A nanobody against a proline loop of an IS110 family transposase

The most distinctive residue at this site is a proline, set between a glycine and an arginine in a loop that follows a helix. Its ring offers a rigid, nonpolar surface, and nearby backbone carbonyls offer hydrogen bonds. The target is a bacterial IS110 family transposase, possibly just one domain of it, and the binder is a 116-residue nanobody. All the structures here are computed predictions, as are the effects on binding, and nothing is measured.

Target sequence: MPMLAEQVDAVIGCDTHRDSHALEMTAPNGVPISQLEIRNDQHGFAEAVSWIAEHAPGPRFVVGLEGTRSYGVGLTRVLLAAGLMVVEVERPRRPARRRGKT

Starting nanobody: QVQLVESGGGLVQPGGRLRLSCAASGFTLAIFEVQWYRQSPGTERELVAAIEPLEGGPDYGDSVKGRFTISRDNAKTTVYLEMNSLKPEDTATYYCSATRKDIEYWGRGTQVTVSS

Predicted structure:
Amino acid sequence: MPMLAEQVDAVIGCDTHRDSHALEMTAPNGVPISQLEIRNDQHGFAEAVSWIAEHAPGPRFVVGLEGTRSYGVGLTRVLLAAGLMVVEVERPRRPARRRGKT
Amino acid sequence: QVQLVESGGGLVQPGGRLRLSCAASGFTLAIFEVQWYRQSPGTERELVAAIEPLEGGPDYGDSVKGRFTISRDNAKTTVYLEMNSLKPEDTATYYCSATRKDIEYWGRGTQVTVSS
Repeated sequence: MPMLAEQVDAVIGCDTHRDSHALEMTAPNGVPISQLEIRNDQHGFAEAVSWIAEHAPGPRFVVGLEGTRSYGVGLTRVLLAAGLMVVEVERPRRPARRRGKT
Repeated sequence: QVQLVESGGGLVQPGGRLRLSCAASGFTLAIFEVQWYRQSPGTERELVAAIEPLEGGPDYGDSVKGRFTISRDNAKTTVYLEMNSLKPEDTATYYCSATRKDIEYWGRGTQVTVSS
């Protein structure tokens, strides 16, 4: 059995843009845990690191980040320096279609 | 399975050096505060050094000031205690612990003996 099939306690997806990034933490079964929007600057990056440490539901998780060589480069650098596992993704699936429904 | 395993203890002469390792497996050590404690027979367990999660802000007990350095290596999921200028008073069992919210992991300890 491959080690990549071992479970994590959460996945954090990050949709990056020039001025801001949107992060979503989800359980392995797809249930949302927490969301955060940060500025694309050092204050925002510190906010993201603190948010991850606060809300991770367990000790095993990975950050999937779009644009690690472009808009996401600053955040990627900070996350790696903090010792977090970061992988580049093209576009994580998002549950955004629930917005606006009541 | 979660484990913390200390290593690097041993017998050393006064003024000597040792590096203790606390190797973690089965979890993301970076989001845990990690502490080194020590205990000699007949004494209470003493906090030696601590390192905060992620940012790595260290803190030290007064008795080891300037002699010990705590650090971490994220790629190896390991925290270190560099012990310099060792004294007989540093003789103890050294324990690594990792804490976060209501989670607390402990190692079994490693013996450090400073003697002629």

Numbering runs sequentially along each chain, not by an antibody scheme. The proline is the target's Pro59. At the start, the binder's CDR1 rests Phe27 and Phe32 against it, while Thr28 hydrogen bonds to its backbone and Ile31 lies on the target's Ala53 and Phe61. Leu54 of CDR2 touches the target's Val49. From CDR3, Arg100 and Lys101 bond to the target's backbone where the helix ends. Each design is compared with the baseline, the best design up to that point.

The first mutation is Arg100→Lys, and its predicted consequence for complex formation is a large loss. This CDR3 arginine bonds to the backbone of the target's Ala53 and Ala56, where the end of a helix leaves carbonyls available to a positive group. Lysine keeps the charge, yet this design has no reliable pose, so there are no new contacts to explain the loss. Phe27's neighborhood and the rest of the starting sequence remain as they were.

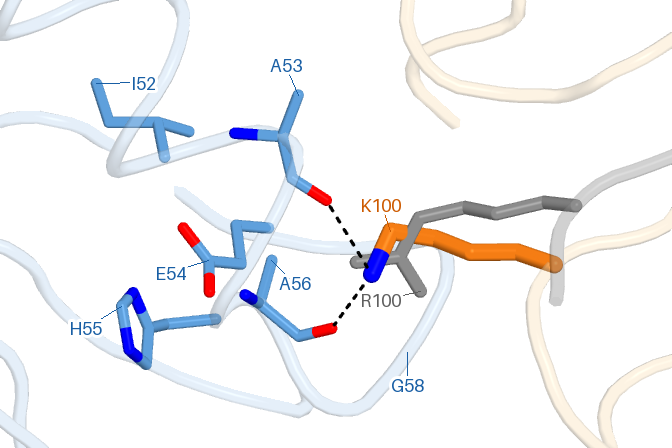
Arg100→Lys beside the target's Ala53, Glu54, Ala56 and Gly58, with the old side chain gray, the new one orange and the target blue. Each close-up shows one of several predicted models, with close polar atoms joined by dashes; the text goes by what most predictions agree on, which may be fewer bonds.

Phe27→Ile + Arg100→Glu probably leaves the binder binding much less tightly. Again the complex cannot be placed with confidence. The design takes an aromatic ring off the target's Pro59 and puts an acid where the helix carbonyls want a hydrogen bond donor. Either could be responsible, and the starting design remains the baseline.

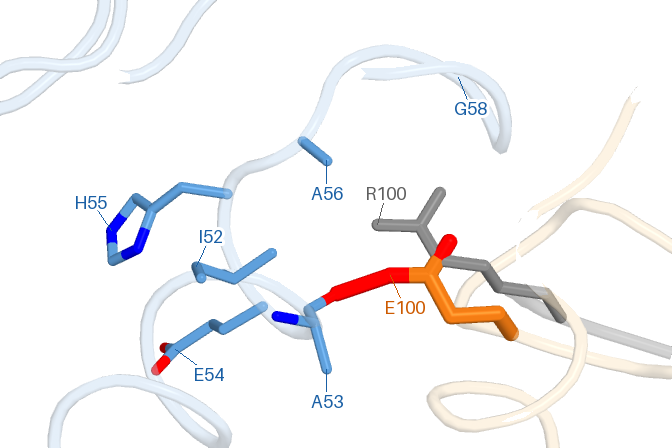
Arg100→Glu with the target's Ala53, Glu54 and Ala56.

With Pro58→Ala, the binder's predicted hold on the target tightens. Neither residue at this CDR2 position makes a lasting contact with the target. The gain appears elsewhere, as the framework's Ala75 settles against the target's Ala81. Removing a proline may let the binder seat itself a little differently, though the contacts do not show how. Ala58 joins the baseline.

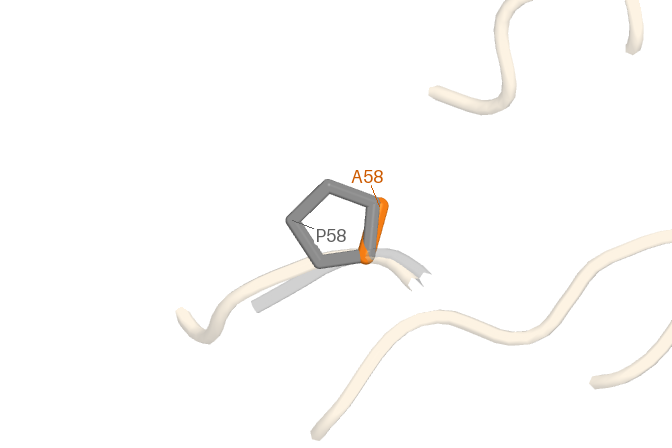
Pro58→Ala, with the old binder superposed on the new pose and no target residue near enough to draw.

For Ile31→Phe, the computed effect on complex formation is a loss. The ring keeps this CDR1 position's contacts with the target's Ala53 and Phe61 and adds Ile52 and Leu84, but the binder's Leu54 comes away from the target's Val49 and Ala53. I suspect that the bulkier group fills its own hollow at the price of lifting CDR2 off the helix. Ile31 stays.

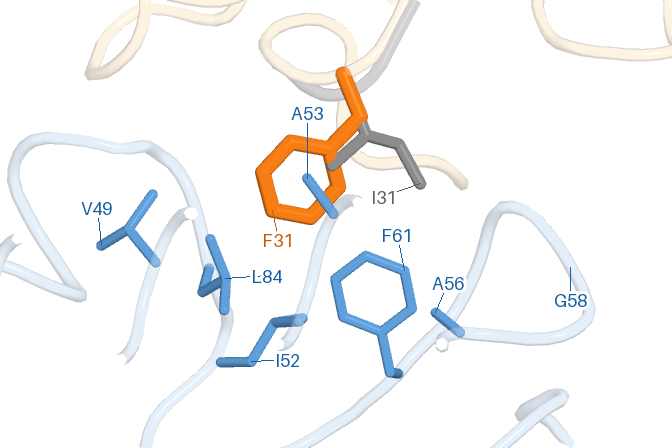
Ile31→Phe among the target's Val49, Ile52, Ala53, Phe61 and Leu84.

Phe27→Met is predicted to leave the binder less tightly bound. Phenylalanine lies against the target's Pro59, whereas methionine only grazes Pro59 and Arg60, and the binder's Ile103 also slips off the proline. Aromatic faces pair well with proline rings, and a flexible chain seems a poor substitute at this spot. The baseline keeps Phe27.

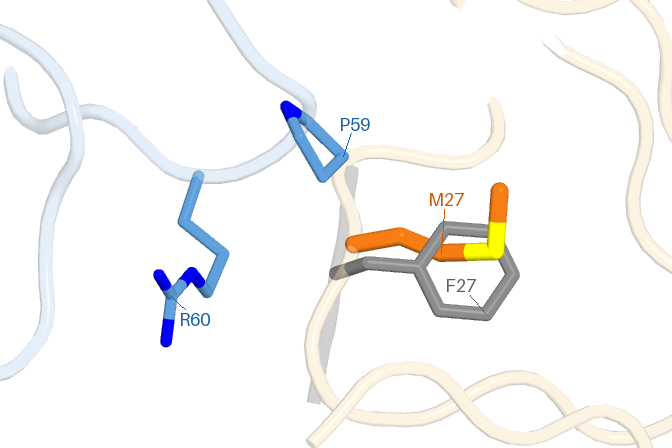
Phe27→Met next to the target's Pro59 and Arg60.

With Phe32→Met, the modelled hold tightens greatly. Both side chains sit against the target's Pro59, but now the binder's Ile31 reaches the proline too. A slimmer, more adaptable hydrophobic group may let CDR1 close around the ring. The same substitution thus has opposite effects at two positions touching the same target residue. Met32 is carried forward alongside Ala58.

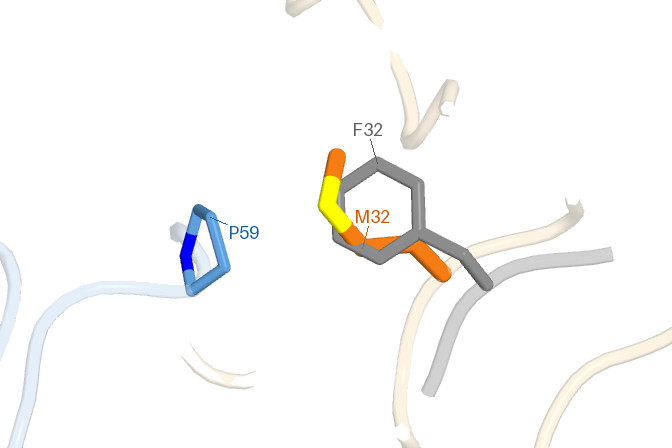
Phe32→Met against the target's Pro59.

Ile103→Lys + Tyr105→Leu brings a predicted loss in complex formation. In CDR3, Ile103 only brushes the target's loop from Pro57 to Pro59. Lysine there forms a salt bridge with the target's Asp9, but also comes close to the positive charge of Arg60. Meanwhile Leu105 gives up the tyrosine's contact with Pro59. Repulsion, lost packing or both may outweigh the bridge, and neither mutation is kept.

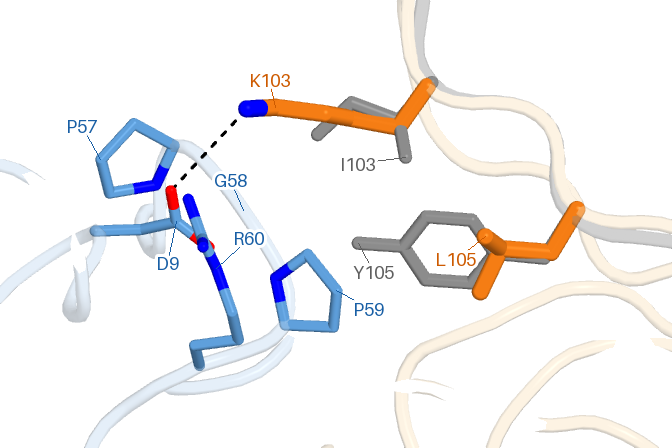
Ile103→Lys + Tyr105→Leu, with the target's Asp9 and the loop from Pro57 to Arg60.

Ile31→Thr probably makes binding far weaker. The isoleucine by now spans the target's Ala53, Pro59 and Phe61, and without it no dependable pose emerges. Threonine has the same branching but is shorter and carries a hydroxyl, which plausibly suits this nonpolar hollow badly. The baseline is unchanged.

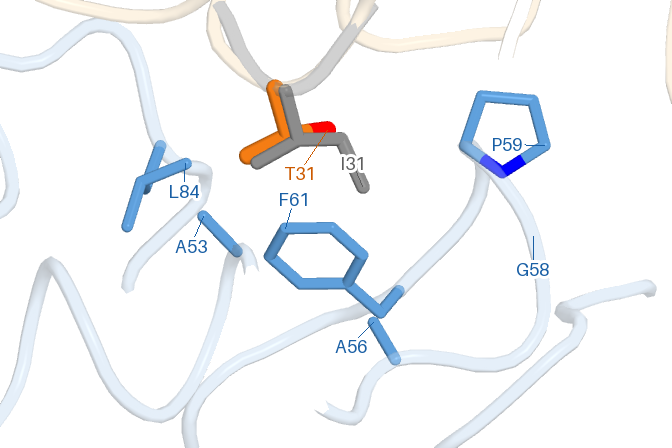
Ile31→Thr with the target's Ala53, Pro59, Phe61 and Leu84.

With Tyr105→Trp, the hold is expected to loosen. Tryptophan preserves the tyrosine's contact with the target's Pro59 and extends to Arg60, so the contacts alone do not account for the result. Touching more of the target is evidently no guarantee of a better design, and Tyr105 stays.

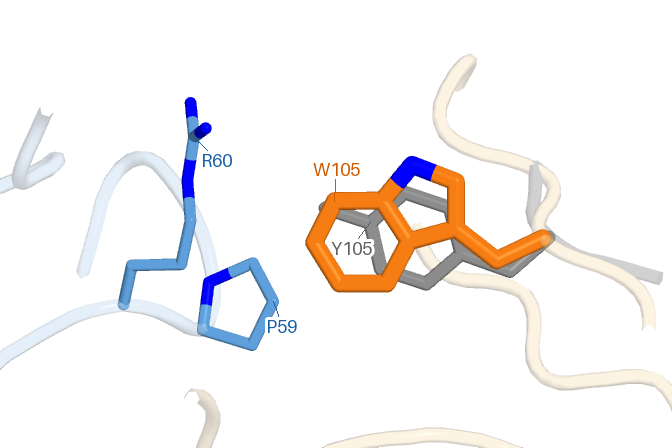
Tyr105→Trp beside the target's Pro59 and Arg60.

The predicted consequence of Thr28→Val + Arg100→Lys is a gain in complex formation. Val28 retains the backbone-to-backbone hydrogen bond with the target's Pro59. It gives up the threonine's additional bond, but its packing spreads from Phe61 to include Pro59 and Leu84. Lys100 bonds to the backbone of the target's Ala53 and Ala56, as arginine does, and also rests on Gly58.

This same lysine fares very badly in the starting sequence, so its effect seems to depend on its surroundings, which now include Val28, Met32 and Ala58. Better nonpolar packing at position 28 is an attractive explanation for the gain, but the two mutations arrive together and I cannot divide the credit. Both enter the baseline.

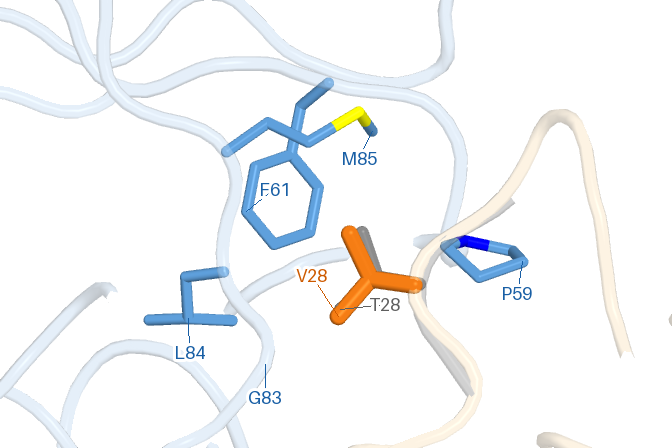
Thr28→Val with the target's Pro59, Phe61 and Leu84.

Val28→Ser likely leaves the binder much less tightly bound. The backbone hydrogen bond to the target's Pro59 survives, but the side-chain packing against Pro59, Phe61 and Leu84 disappears. The framework's Asn74 and Ala75 also lose the target's Ala82 and Ala81. The backbone bond apparently needs a well-fitting side chain to support it. Val28 is retained.

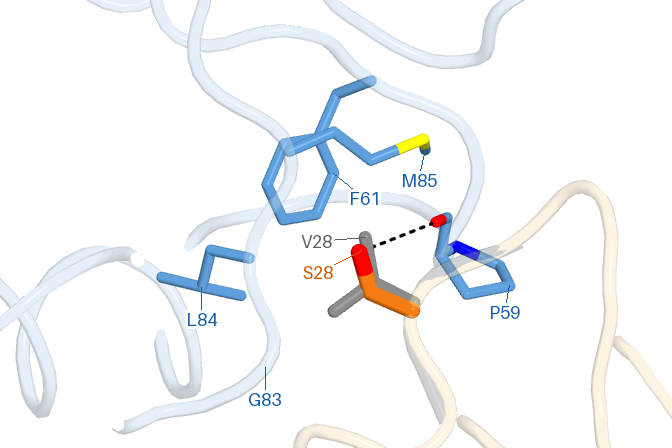
Val28→Ser facing the target's Pro59, Phe61 and Leu84.

With Val28→Lys + Ala30→Val, the computed hold loosens sharply. Locally little looks amiss: Lys28 keeps the valine's contacts and adds a bond to the backbone of the target's Phe61, while Val30 skims Gly83 and Leu84 as well as the Ala82 that alanine grazes. The framework shifts, however, with Lys76 meeting the target's Ala82 as Asn74 and Ala75 lose their contacts. Extra bulk, or a charge on a nonpolar patch, may be responsible. The pair is dropped without our knowing which mutation is at fault.

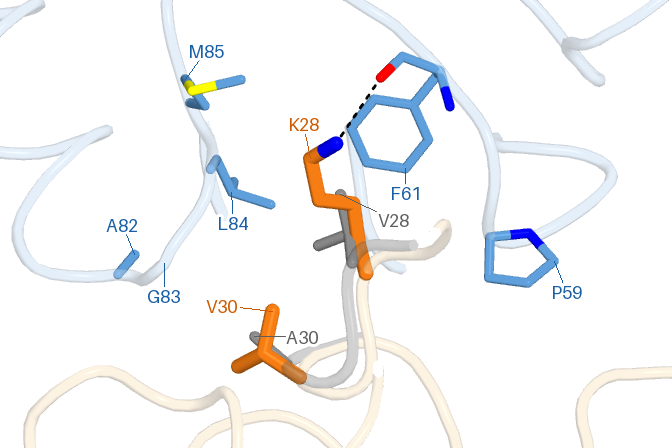
Val28→Lys + Ala30→Val with the target's Pro59, Phe61, Ala82, Gly83 and Leu84.

Phe27→Asp is predicted to cost complex formation heavily, and it yields no trustworthy pose. A short acid cannot cover the target's Pro59 as a phenyl ring does, and the nearby Arg60 does not appear to rescue it. Together with the methionine result, this suggests that position 27 needs a broad nonpolar face. Phe27 remains.

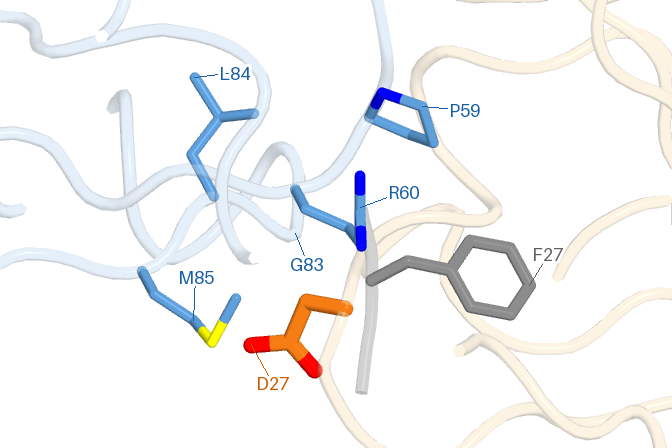
Phe27→Asp, with the variant superposed on the earlier design's pose, near the target's Pro59 and Arg60.

Phe27→Tyr + Tyr105→Ile probably weakens binding a great deal. Tyr27 still lies on the target's Pro59 and also reaches Arg60, but Ile105 makes no stable contact, and the binder's Ala75 leaves the target's Ala81. As with leucine, an aliphatic residue at 105 fails to stay on the proline. That is a plausible cause, although the added hydroxyl at 27 could contribute. The baseline stands.

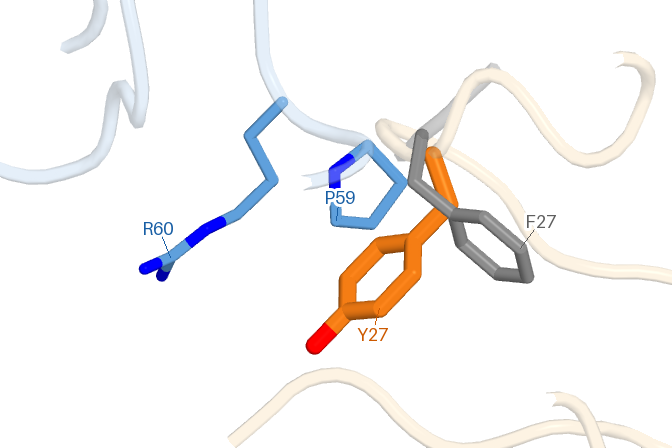
Phe27→Tyr against the target's Pro59 and Arg60.

With Met32→Asn, the predicted hold becomes far looser, and the binder finds no convincing position. Both phenylalanine and methionine give the target's Pro59 a hydrophobic neighbor here. Asparagine is shorter and polar, and the proline ring offers its amide nothing to bond with, which may explain the loss. Met32 is kept.

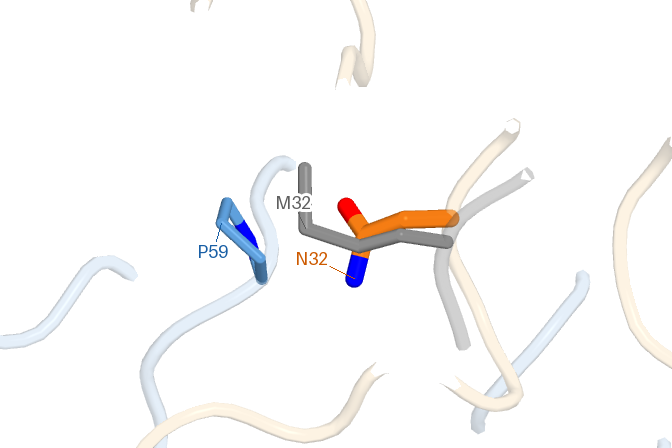
Met32→Asn next to the target's Pro59.

For Gly26→Ser + Ile31→Leu, the expected result is a large loss in complex formation, with no reliable pose to inspect. The binder's Gly26 only just touches the target's Arg60, but it may permit a CDR1 conformation that serine disfavors. Leucine keeps the volume of Ile31 while changing the shape presented to the target's Ala53, Pro59 and Phe61. These possibilities cannot be separated, and neither mutation is adopted.

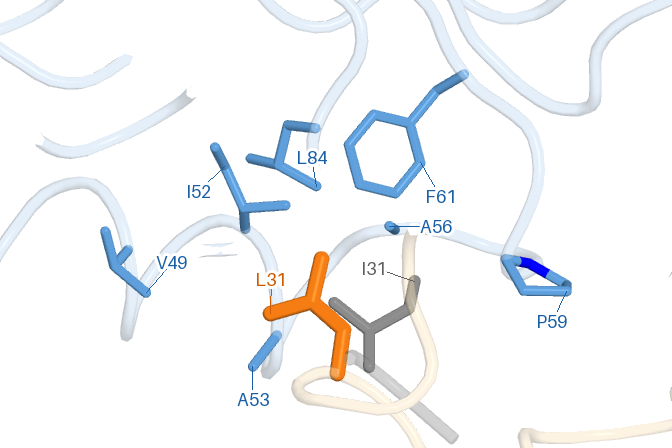
Ile31→Leu among the target's Ala53, Pro59, Phe61 and Leu84.

Lys100→Val probably leaves the binder bound far less tightly, and its placement becomes uncertain. Valine has neither the length nor the donor group to reach the carbonyls of the target's Ala53 and Ala56. Since glutamate also appears only in a poorly placed design, I infer that this position needs a long, positive side chain. Lys100 stays.

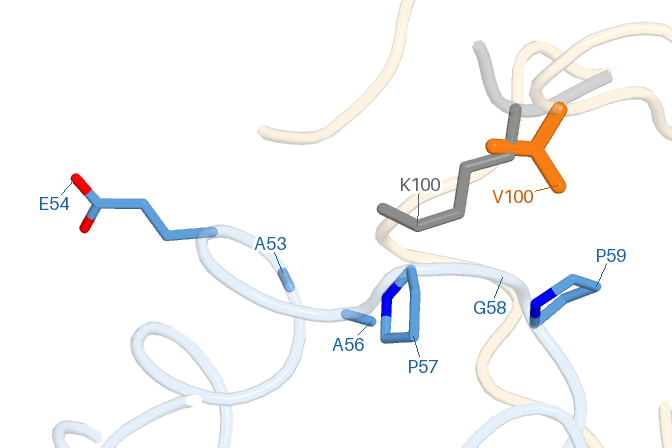
Lys100→Val with the target's Ala53, Ala56 and Gly58.

The best design overall therefore carries Thr28→Val + Phe32→Met + Pro58→Ala + Arg100→Lys. It is predicted to bind much better than the starting nanobody, and its modelled interface is confidently defined.

Final nanobody: QVQLVESGGGLVQPGGRLRLSCAASGFVLAIMEVQWYRQSPGTERELVAAIEPLEGGADYGDSVKGRFTISRDNAKTTVYLEMNSLKPEDTATYYCSATKKDIEYWGRGTQVTVSS

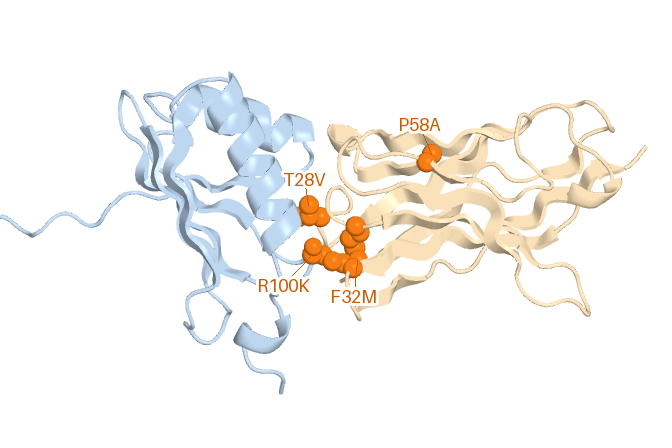
The final complex, with the target pale blue, the binder pale orange and the side chains that differ from the start as orange spheres.

What the predictions favor on this target is a close nonpolar enclosure of its Pro59, built from the binder's Phe27, Val28, Ile31, Met32, Ile103 and Tyr105. Shape matters at each position: a phenyl ring at 27, a flexible hydrophobic chain at 32, and tyrosine at 105. Position 28 wants a compact hydrophobe against the target's Phe61 and Leu84, with its backbone bonded to Pro59. Position 31 prefers isoleucine, bridging the loop and the target's Ala53.

The favored polar anchor is a long, positive side chain at 100, donating to the target's Ala53 and Ala56 carbonyls, with the choice of lysine or arginine depending on the rest of the binder. Away from the interface, alanine is preferred to proline at the binder's position 58. The predictions argue against small polar residues at 27, 28, 31 and 32, and against extra bulk at 31 or 105. They also disfavor trading packing for a salt bridge beside the target's Arg60, or accepting new contacts that pull the binder's Leu54, Asn74 or Ala75 off the target's helices.